Side-chain swaps in a minibinder directed at the phosphohistidine phosphatase SixA

A loop proline, met by tryptophan, leucine and phenylalanine side chains of the starting binder, was the most distinctive residue of the target site. The target was the phosphohistidine phosphatase SixA from Oceanospirillaceae, and the binder was a helical protein of 73 residues. No binding measurements entered this account, in which every structure and outcome was computed.

The target sequence was: MRLVIVRHGAAVPGGDLDAERVLQPQGHDQAVAAGKWLRSRDFTAAQVLSSPYIRARQTAEHICDEVGLPEPALQEVLTPDTSAQLAVELLTQLTSDVIIVSHLPLVGRVASLLVEGQVLDQPWSTGECWVLEGDVYAAGCMQVSAVWYPGCVE

The starting binder sequence was: SKTLAEEYQELIRFFKERAETWLRAQAEEFEEIANELLALLAAGDTGLRAQELAEDAGLLGRFFRRERRRMAQ

In silico complex, binder last:
């Protein structure tokens, strides 16, 4: 199984309504570039799952457009304050390749749980994508096969 | 004891001098975040931008502290 973990693109600075913060122009560009990279790697998924926060939805919509997938399915367990264990529990129920769009600290903690078997903080730039591969979506059962980040030299 | 600024600058310097590729890019991002945070704090600004930067810097500081320990053996 292949999992892509994406942090939303750069968003406007925080205000009173964090869930409503939108992508900046740079954040839109990051999301489009991430989607183009995923397409260039011949990555296909059954679906894109996204946090309901607007900046994640906008990022996920760009990725869906670029890779040719339907609109993202919204998942409350992908919001920033969710435990990595709950997010991984969602993934263990899936039998297909999936792209998830979420936030720090969750994206780093999910990746660490799946790869290292422990919840650890892991840095992650806006728009950055990690591709994990493994037989199952379970703690310590996956490995990193590719990483893309905005501005990386290929 | 060390201040937070001193610790962040030590971690940043350590990884900028030794790290390659992705890890070096993260150290450069950490430097940008820490510099902006410290400038806001020096001006007495503890608003939402400073809070966001402090959370990001804290995550990066914990990661780089752990990574440095791993490299030391």
């Amino acid at each position: 199984m292949r999992l892509v973990i994406v942090r939303h693109g750069a968003a406007v600075p925080g205000g009173d309504l964090d869930a409503e913060r939108v992508l900046q122009p740079q954040g839109h560009d990051q999301a489009v570039a991430a989607g183009k990279w995923l397409r260039s790697r011949d990555f296909t998924a059954a679906q894109v799952l996204s946090s309901p926060y607007i900046r994640a939805r906008q990022t996920a919509e760009h990725i869906c457009d670029e890779v040719g997938l339907p609109e993202p399915a919204l998942q409350e367990v992908l919001t920033p304050d969710t435990s990595a264990q709950l997010a991984v529990e969602l993934l263990t129920q899936l039998t297909s390749d999936v792209i998830i769009v979420s936030h720090l600290p969750l994206v780093g903690r999910v990746a660490s749980l799946l790869v290292e078997g422990q919840v650890l903080d892991q840095p992650w730039s806006t728009g950055e994508c990690w591709v994990l591969e493994g037989d199952v979506y379970a703690a310590g059962c996956m490995q990193v096969s590719a990483v893309w980040y905005p501005g990386c030299v290929e | 004891s060390k201040t937070l600024a001193e610790e962040y600058q030590e971690l940043i310097r350590f990884f900028k001098e030794r790290a390659e590729t992705w890890l070096r890019a993260q150290a450069e991002e950490f430097e940008e975040i820490a510099n902006e945070l410290l400038a806001l704090l020096a001006a007495g600004d503890t608003g939402l931008r400073a809070q966001e930067l402090a959370e990001d810097a804290g995550l990066l500081g914990r990661f780089f502290r752990r990574e440095r320990r791993r490299m030391a053996q």

The binder's second helix placed Trp22, Ala25, Gln26 and Glu29 against a surface formed by that proline, Pro123, and by target Ser125, Glu128 and Tyr149. Its third helix ran from target Gly15 and Arg21, past Leu104 and Pro105, to Asp121 and Pro123. Each mutant was made from, and compared with, the best sequence so far, here called the working design.

With p.Leu48Pro, in the third helix, the modelled interface improved. Leucine had rested against target Gly15, whereas proline lay against the neighbouring Gly14. Glycines leave their backbone accessible, and a compact ring may have fitted this loop more closely than a longer side chain. The swap was carried forward.

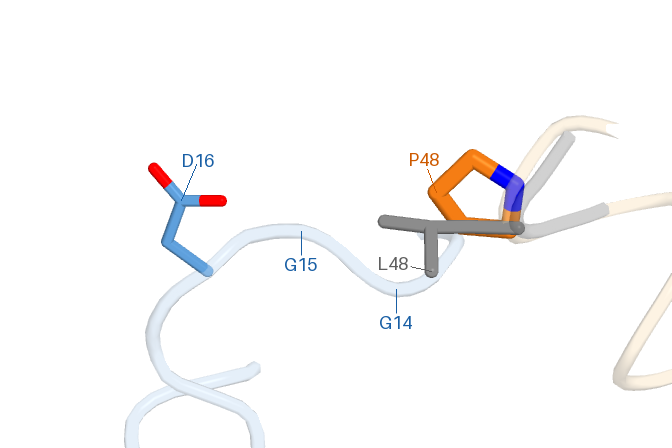
The p.Leu48Pro swap beside target Gly14, Gly15 and Asp16, with the old side chain in gray, the new one in orange and target residues in blue. The close-ups each come from a single predicted structure, whose polar contacts are dashed; the text goes by what most predictions agree on, which may be fewer bonds.

The mutant p.Leu59Ile was predicted to bind far better and became the working design. In the middle of the third helix, isoleucine kept leucine's contacts with target Leu104, Pro105 and Asp121 but gave up Pro123. A turn away, binder Asp56 gained a salt bridge to target Arg7. Since the two isomers are similarly hydrophobic, the gain probably came from shape, which may have let the helix settle more favourably.

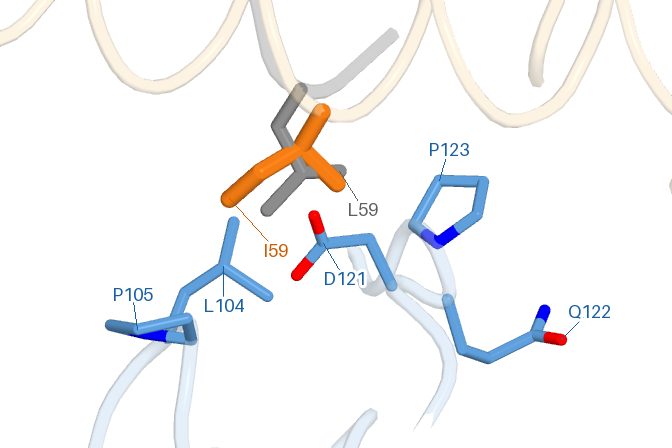
The p.Leu59Ile swap among target Leu104, Pro105, Asp121 and Pro123.

At the adjacent position, p.Leu60Tyr improved the modelled interface and was retained. Tyrosine lay against target Pro123, as leucine had, and added a hydrogen bond to the backbone of target Trp124. Aromatic rings pair well with proline, and the hydroxyl plausibly anchored that pairing. Nearby, target Glu128 gained a hydrogen bond from binder Gln26 and lost its packing against binder Trp22.

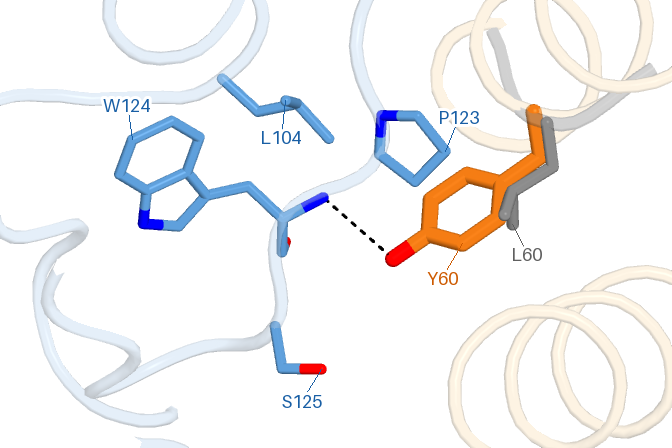
The p.Leu60Tyr swap with target Leu104, Pro123, Trp124 and Ser125.

In the second helix, p.Gln26His left predicted binding essentially unchanged. Histidine reproduced glutamine's contact with target Pro123 and its hydrogen bonds to Ser125 and Glu128, and also reached Tyr149. The added contact brought no evident benefit in this background, and the working design kept glutamine.

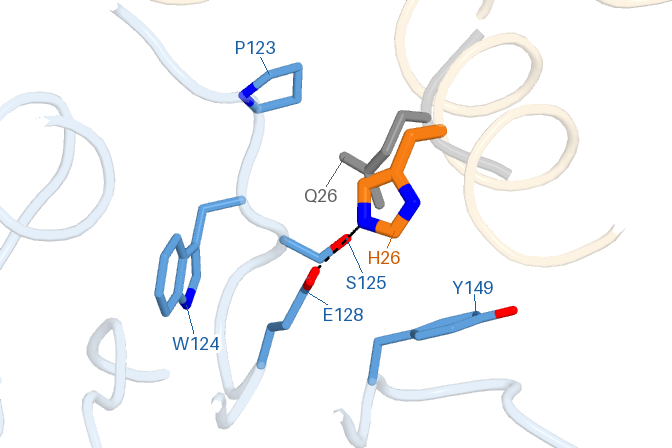
The p.Gln26His swap with target Pro123, Ser125, Glu128 and Tyr149.

The neighbouring swap p.Ala25Met was predicted to bind worse and was set aside. Both alanine and methionine touched target Tyr149, and the longer chain found no new partner. A methyl group may already have filled the space between the second helix and that ring, although the contacts alone did not show why methionine fared worse.

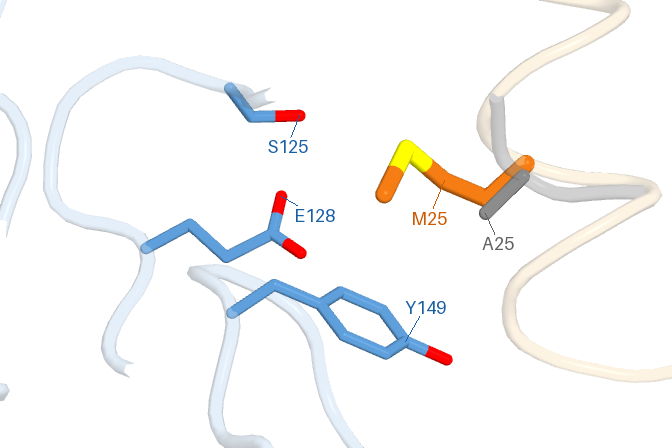
The p.Ala25Met swap near target Ser125, Glu128 and Tyr149.

When p.Glu52Asp shortened an acidic side chain on the third helix, the modelled interface deteriorated. Either residue formed a salt bridge with target Arg21, so no lost contact explained the result. Aspartate, shorter by a methylene group, may have made the pair with poorer geometry. Glutamate stayed in place.

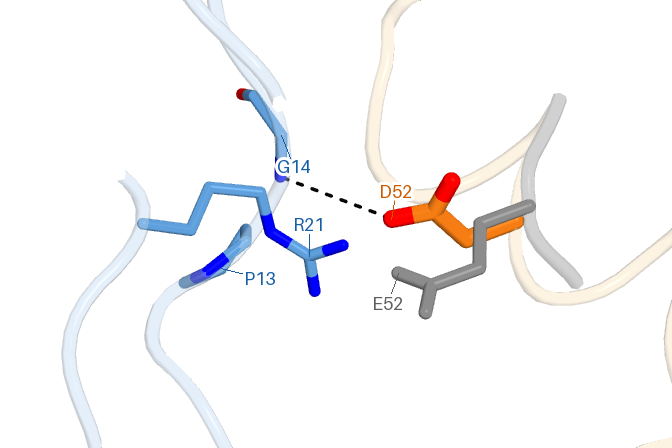
The p.Glu52Asp swap beside target Pro13, Gly14 and Arg21.

Toward the far end of that helix, p.Arg66Ala weakened predicted binding and was not kept. Arginine had lain along target Leu120 and hydrogen-bonded to the backbone of Asp121, while alanine made no lasting contact. Elsewhere, binder Asp56 came against target Leu104, binder Arg49 approached the like charge of target Arg21, and binder Arg62 drew away from target Arg109. The simplest reading was that the helix had lost a useful tether to the target loop.

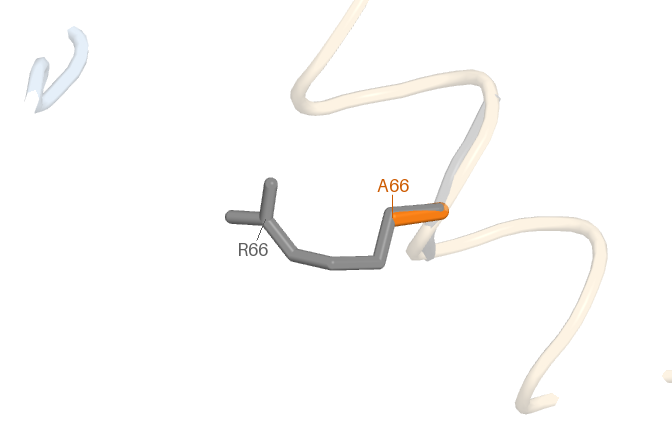
The p.Arg66Ala swap, with the old binder laid onto the new pose and no target residue near enough to be drawn.

The mutant p.Ile59Arg was predicted to bind far worse, and isoleucine remained. Arginine still touched target Pro105 and Asp121 but lost Leu104. Binder Asp56 also lost its salt bridge to target Arg7, and binder Pro48 left target Gly14, while binder Trp22 gained packing against target Glu128 and a backbone hydrogen bond with Tyr149. Such widespread changes suggested that a long, charged side chain could not be housed here without shifting the binder.

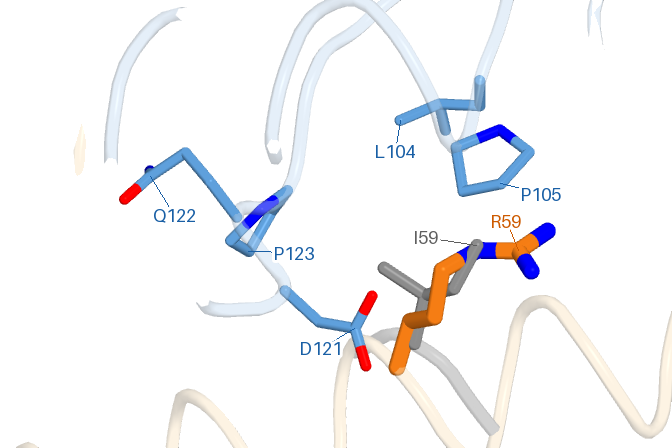
The p.Ile59Arg swap among target Leu104, Pro105, Asp121 and Pro123.

With p.Gln26His/p.Ala34Leu/p.Asp56Glu, the modelled interface improved, and all three swaps entered the working design. His26 again added target Tyr149 to the contacts glutamine had made. Position 34, in the second helix, had no persistent target contact as either alanine or leucine, and Glu56 preserved aspartate's salt bridge to target Arg7. Because histidine alone had been neutral, the gain could not be assigned to any one swap from this mutant.

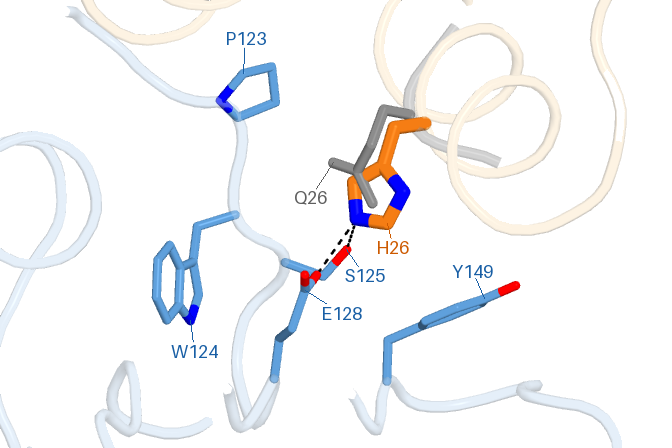
The p.Gln26His swap of the triple mutant, with target Pro123, Ser125, Glu128 and Tyr149.

The swap p.Glu52Trp made little difference to predicted binding and was not adopted. Tryptophan gave up the salt bridge to target Arg21 and only grazed Arg7. Binder Glu56 gained contact with target Leu104, and binder Pro48 lost Gly14. The Arg21 bridge thus seemed dispensable in this background, which suggested that the earlier aspartate had suffered from something other than a merely weaker ion pair.

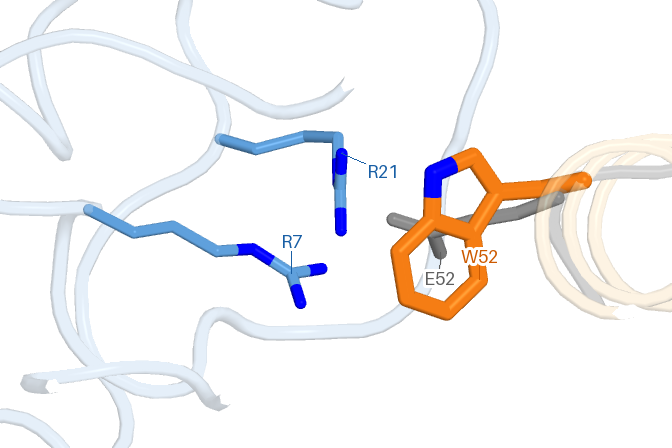
The p.Glu52Trp swap with target Arg7 and Arg21.

The combination p.Ala25Leu/p.Glu55Ile/p.Arg66His was predicted to bind worse and was discarded. Leu25 touched target Tyr149 just as alanine had, and Ile55, in the third helix, lost glutamate's faint contact with target Pro105. His66 held neither Leu120 nor the Asp121 backbone. The result agreed with the single mutants at positions 25 and 66, but the share of each swap remained unknown.

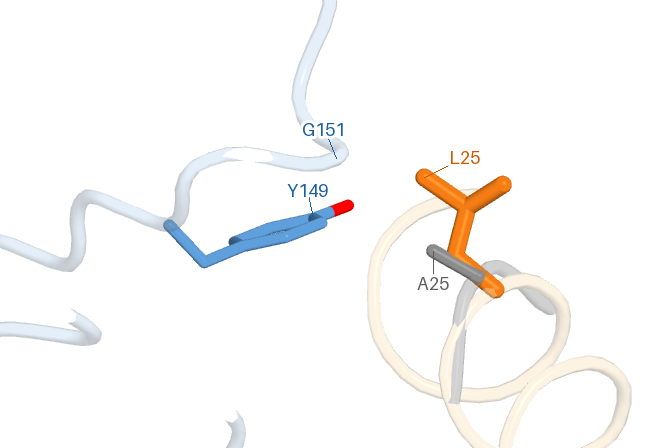
The p.Ala25Leu swap beside target Tyr149 and Gly151.

On the reversion p.His26Gln, the modelled interface deteriorated, so histidine was kept. Glutamine retained only target Pro123, losing Tyr149 and the hydrogen bonds to Ser125 and Glu128. It had made those same bonds before Leu34 and Glu56 were introduced. The advantage of histidine therefore appeared to depend on the rest of the binder, showing how a swap that was neutral in one sequence could matter in another.

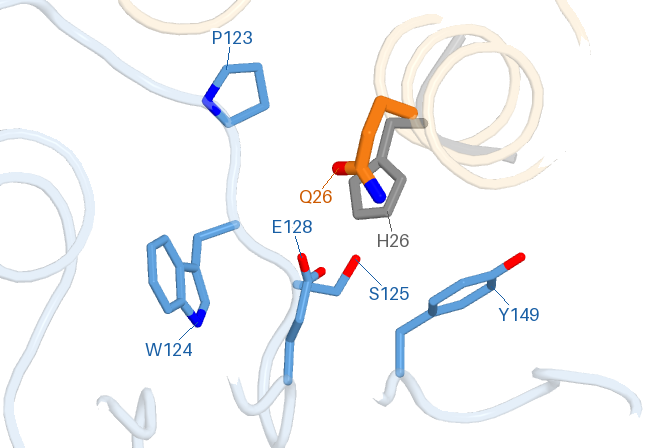
The p.His26Gln swap with target Pro123, Ser125, Glu128 and Tyr149.

For p.Trp22Lys, one turn earlier in the second helix, the prediction was poorer binding. Tryptophan had spanned target Pro123, Trp130 and Tyr149 and hydrogen-bonded to Glu128, whereas lysine touched only Trp130 and Val147. Binder His26 also lost its bond to target Ser125 and its contact with Tyr149. The broad indole ring probably both covered this patch and helped position its neighbour, and it stayed in the working design.

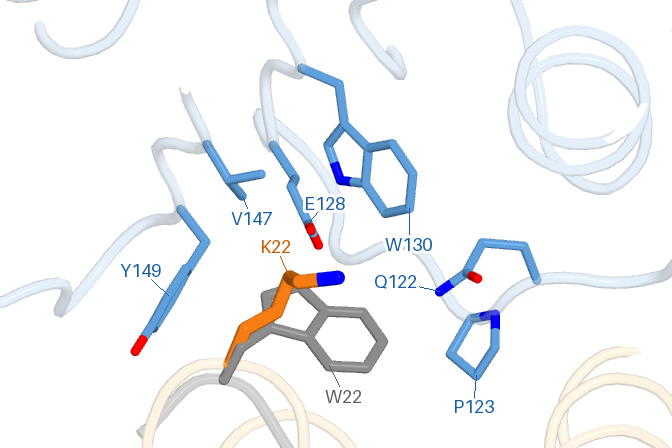
The p.Trp22Lys swap among target Pro123, Glu128, Trp130, Val147 and Tyr149.

The mutant p.Thr3Ser/p.Glu20Ser/p.Arg66Glu was predicted to bind worse and was not carried forward. Positions 3 and 20 lay in binder loops and had no stable target contact before or after. Glu66 lost arginine's hold on target Leu120 and the Asp121 backbone, and a carboxylate cannot replace arginine as a hydrogen-bond donor. Given the alanine result, this swap was the likeliest cause, though it was not tested alone.

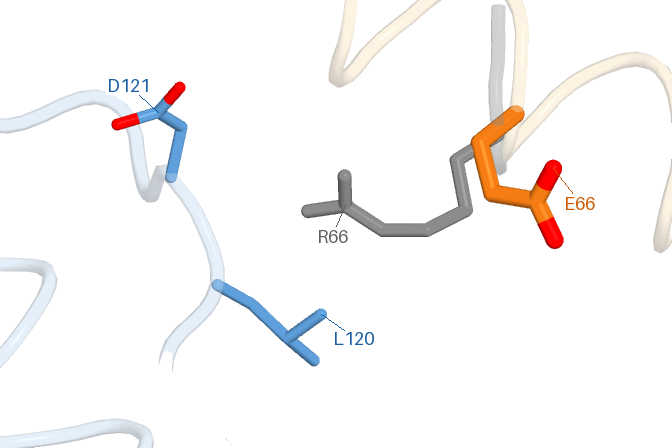
The p.Arg66Glu swap near target Leu120 and Asp121.

With p.Ile59Asn, the modelled interface held about level, and the working design kept isoleucine. Asparagine stayed against target Leu104 and Asp121, lost Pro105, and formed a hydrogen bond to Asp121 that may have offset the lost packing. Set beside leucine and arginine, it suggested that position 59 depended more on a compact fit than on hydrophobicity itself.

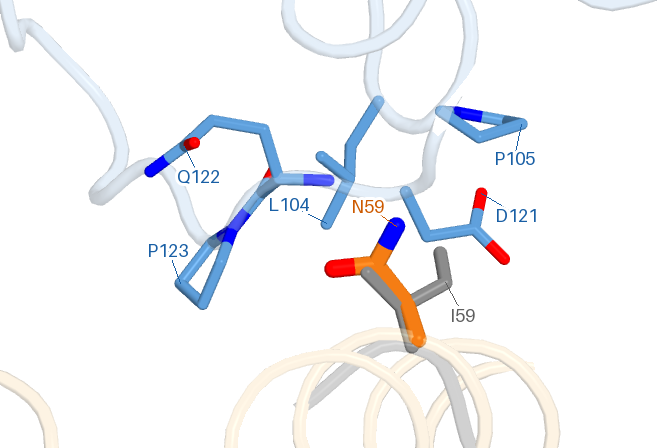
The p.Ile59Asn swap among target Leu104, Pro105, Asp121 and Pro123.

Under p.Ile59His/p.Tyr60Trp/p.Phe63His, all in the third helix, the modelled interface deteriorated sharply, and the mutant was dropped. His59 kept target Pro105 and Asp121 but, like arginine, lost Leu104. Trp60 stayed on target Pro123 without tyrosine's hydrogen bond to the Trp124 backbone. His63 kept phenylalanine's contact with Pro123, while binder His26 lost its own. The new rings may have disturbed the fit around the proline, but their separate effects could not be resolved.

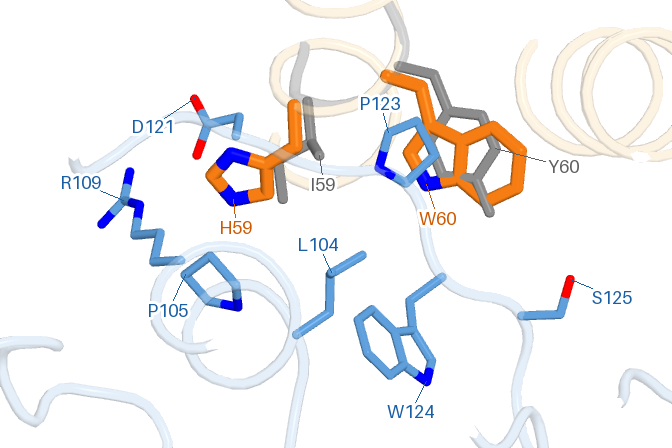
The p.Ile59His/p.Tyr60Trp swaps with target Leu104, Pro105, Asp121, Pro123 and Trp124.

The best design overall was p.Gln26His/p.Ala34Leu/p.Leu48Pro/p.Asp56Glu/p.Leu59Ile/p.Leu60Tyr. It was predicted to bind far better than the starting binder, and its interface was modelled with confidence.

Its sequence was: SKTLAEEYQELIRFFKERAETWLRAHAEEFEEILNELLALLAAGDTGPRAQELAEEAGIYGRFFRRERRRMAQ

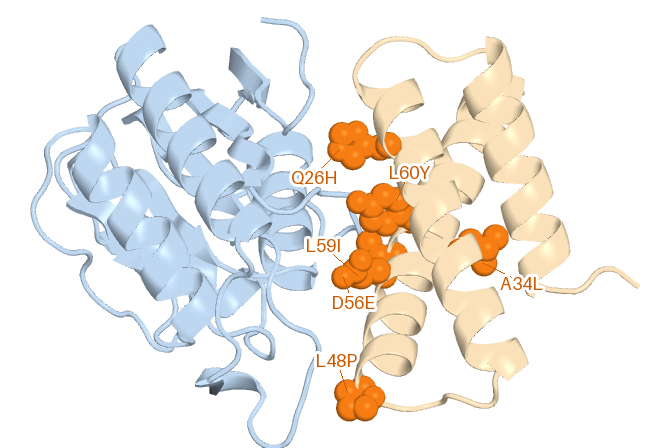
The whole final complex, with the target in pale blue, the binder in pale orange and the side chains that differ from the start as orange spheres.

Taken together, the predictions favoured a binder that surrounded target Pro123 with the rings of Trp22, His26, Tyr60 and Phe63, the first three also hydrogen-bonding to the target. Position 59 was best served by a compact side chain against target Leu104 and Asp121, with isoleucine far ahead of leucine and asparagine about equal to isoleucine. Around this core, the models favoured a small alanine at 25 against target Tyr149, proline at 48 against Gly14, and arginine at 66 reaching Leu120 and the Asp121 backbone. An acidic residue at 56, paired with target Arg7, accompanied the better designs, and position 52 accepted glutamate or tryptophan. The predictions argued against lysine at 22, added bulk at 25, glutamine at 26 in the final background, aspartate at 52, and the loss of Arg66, and most strongly against arginine at 59 or the combination of His59, Trp60 and His63.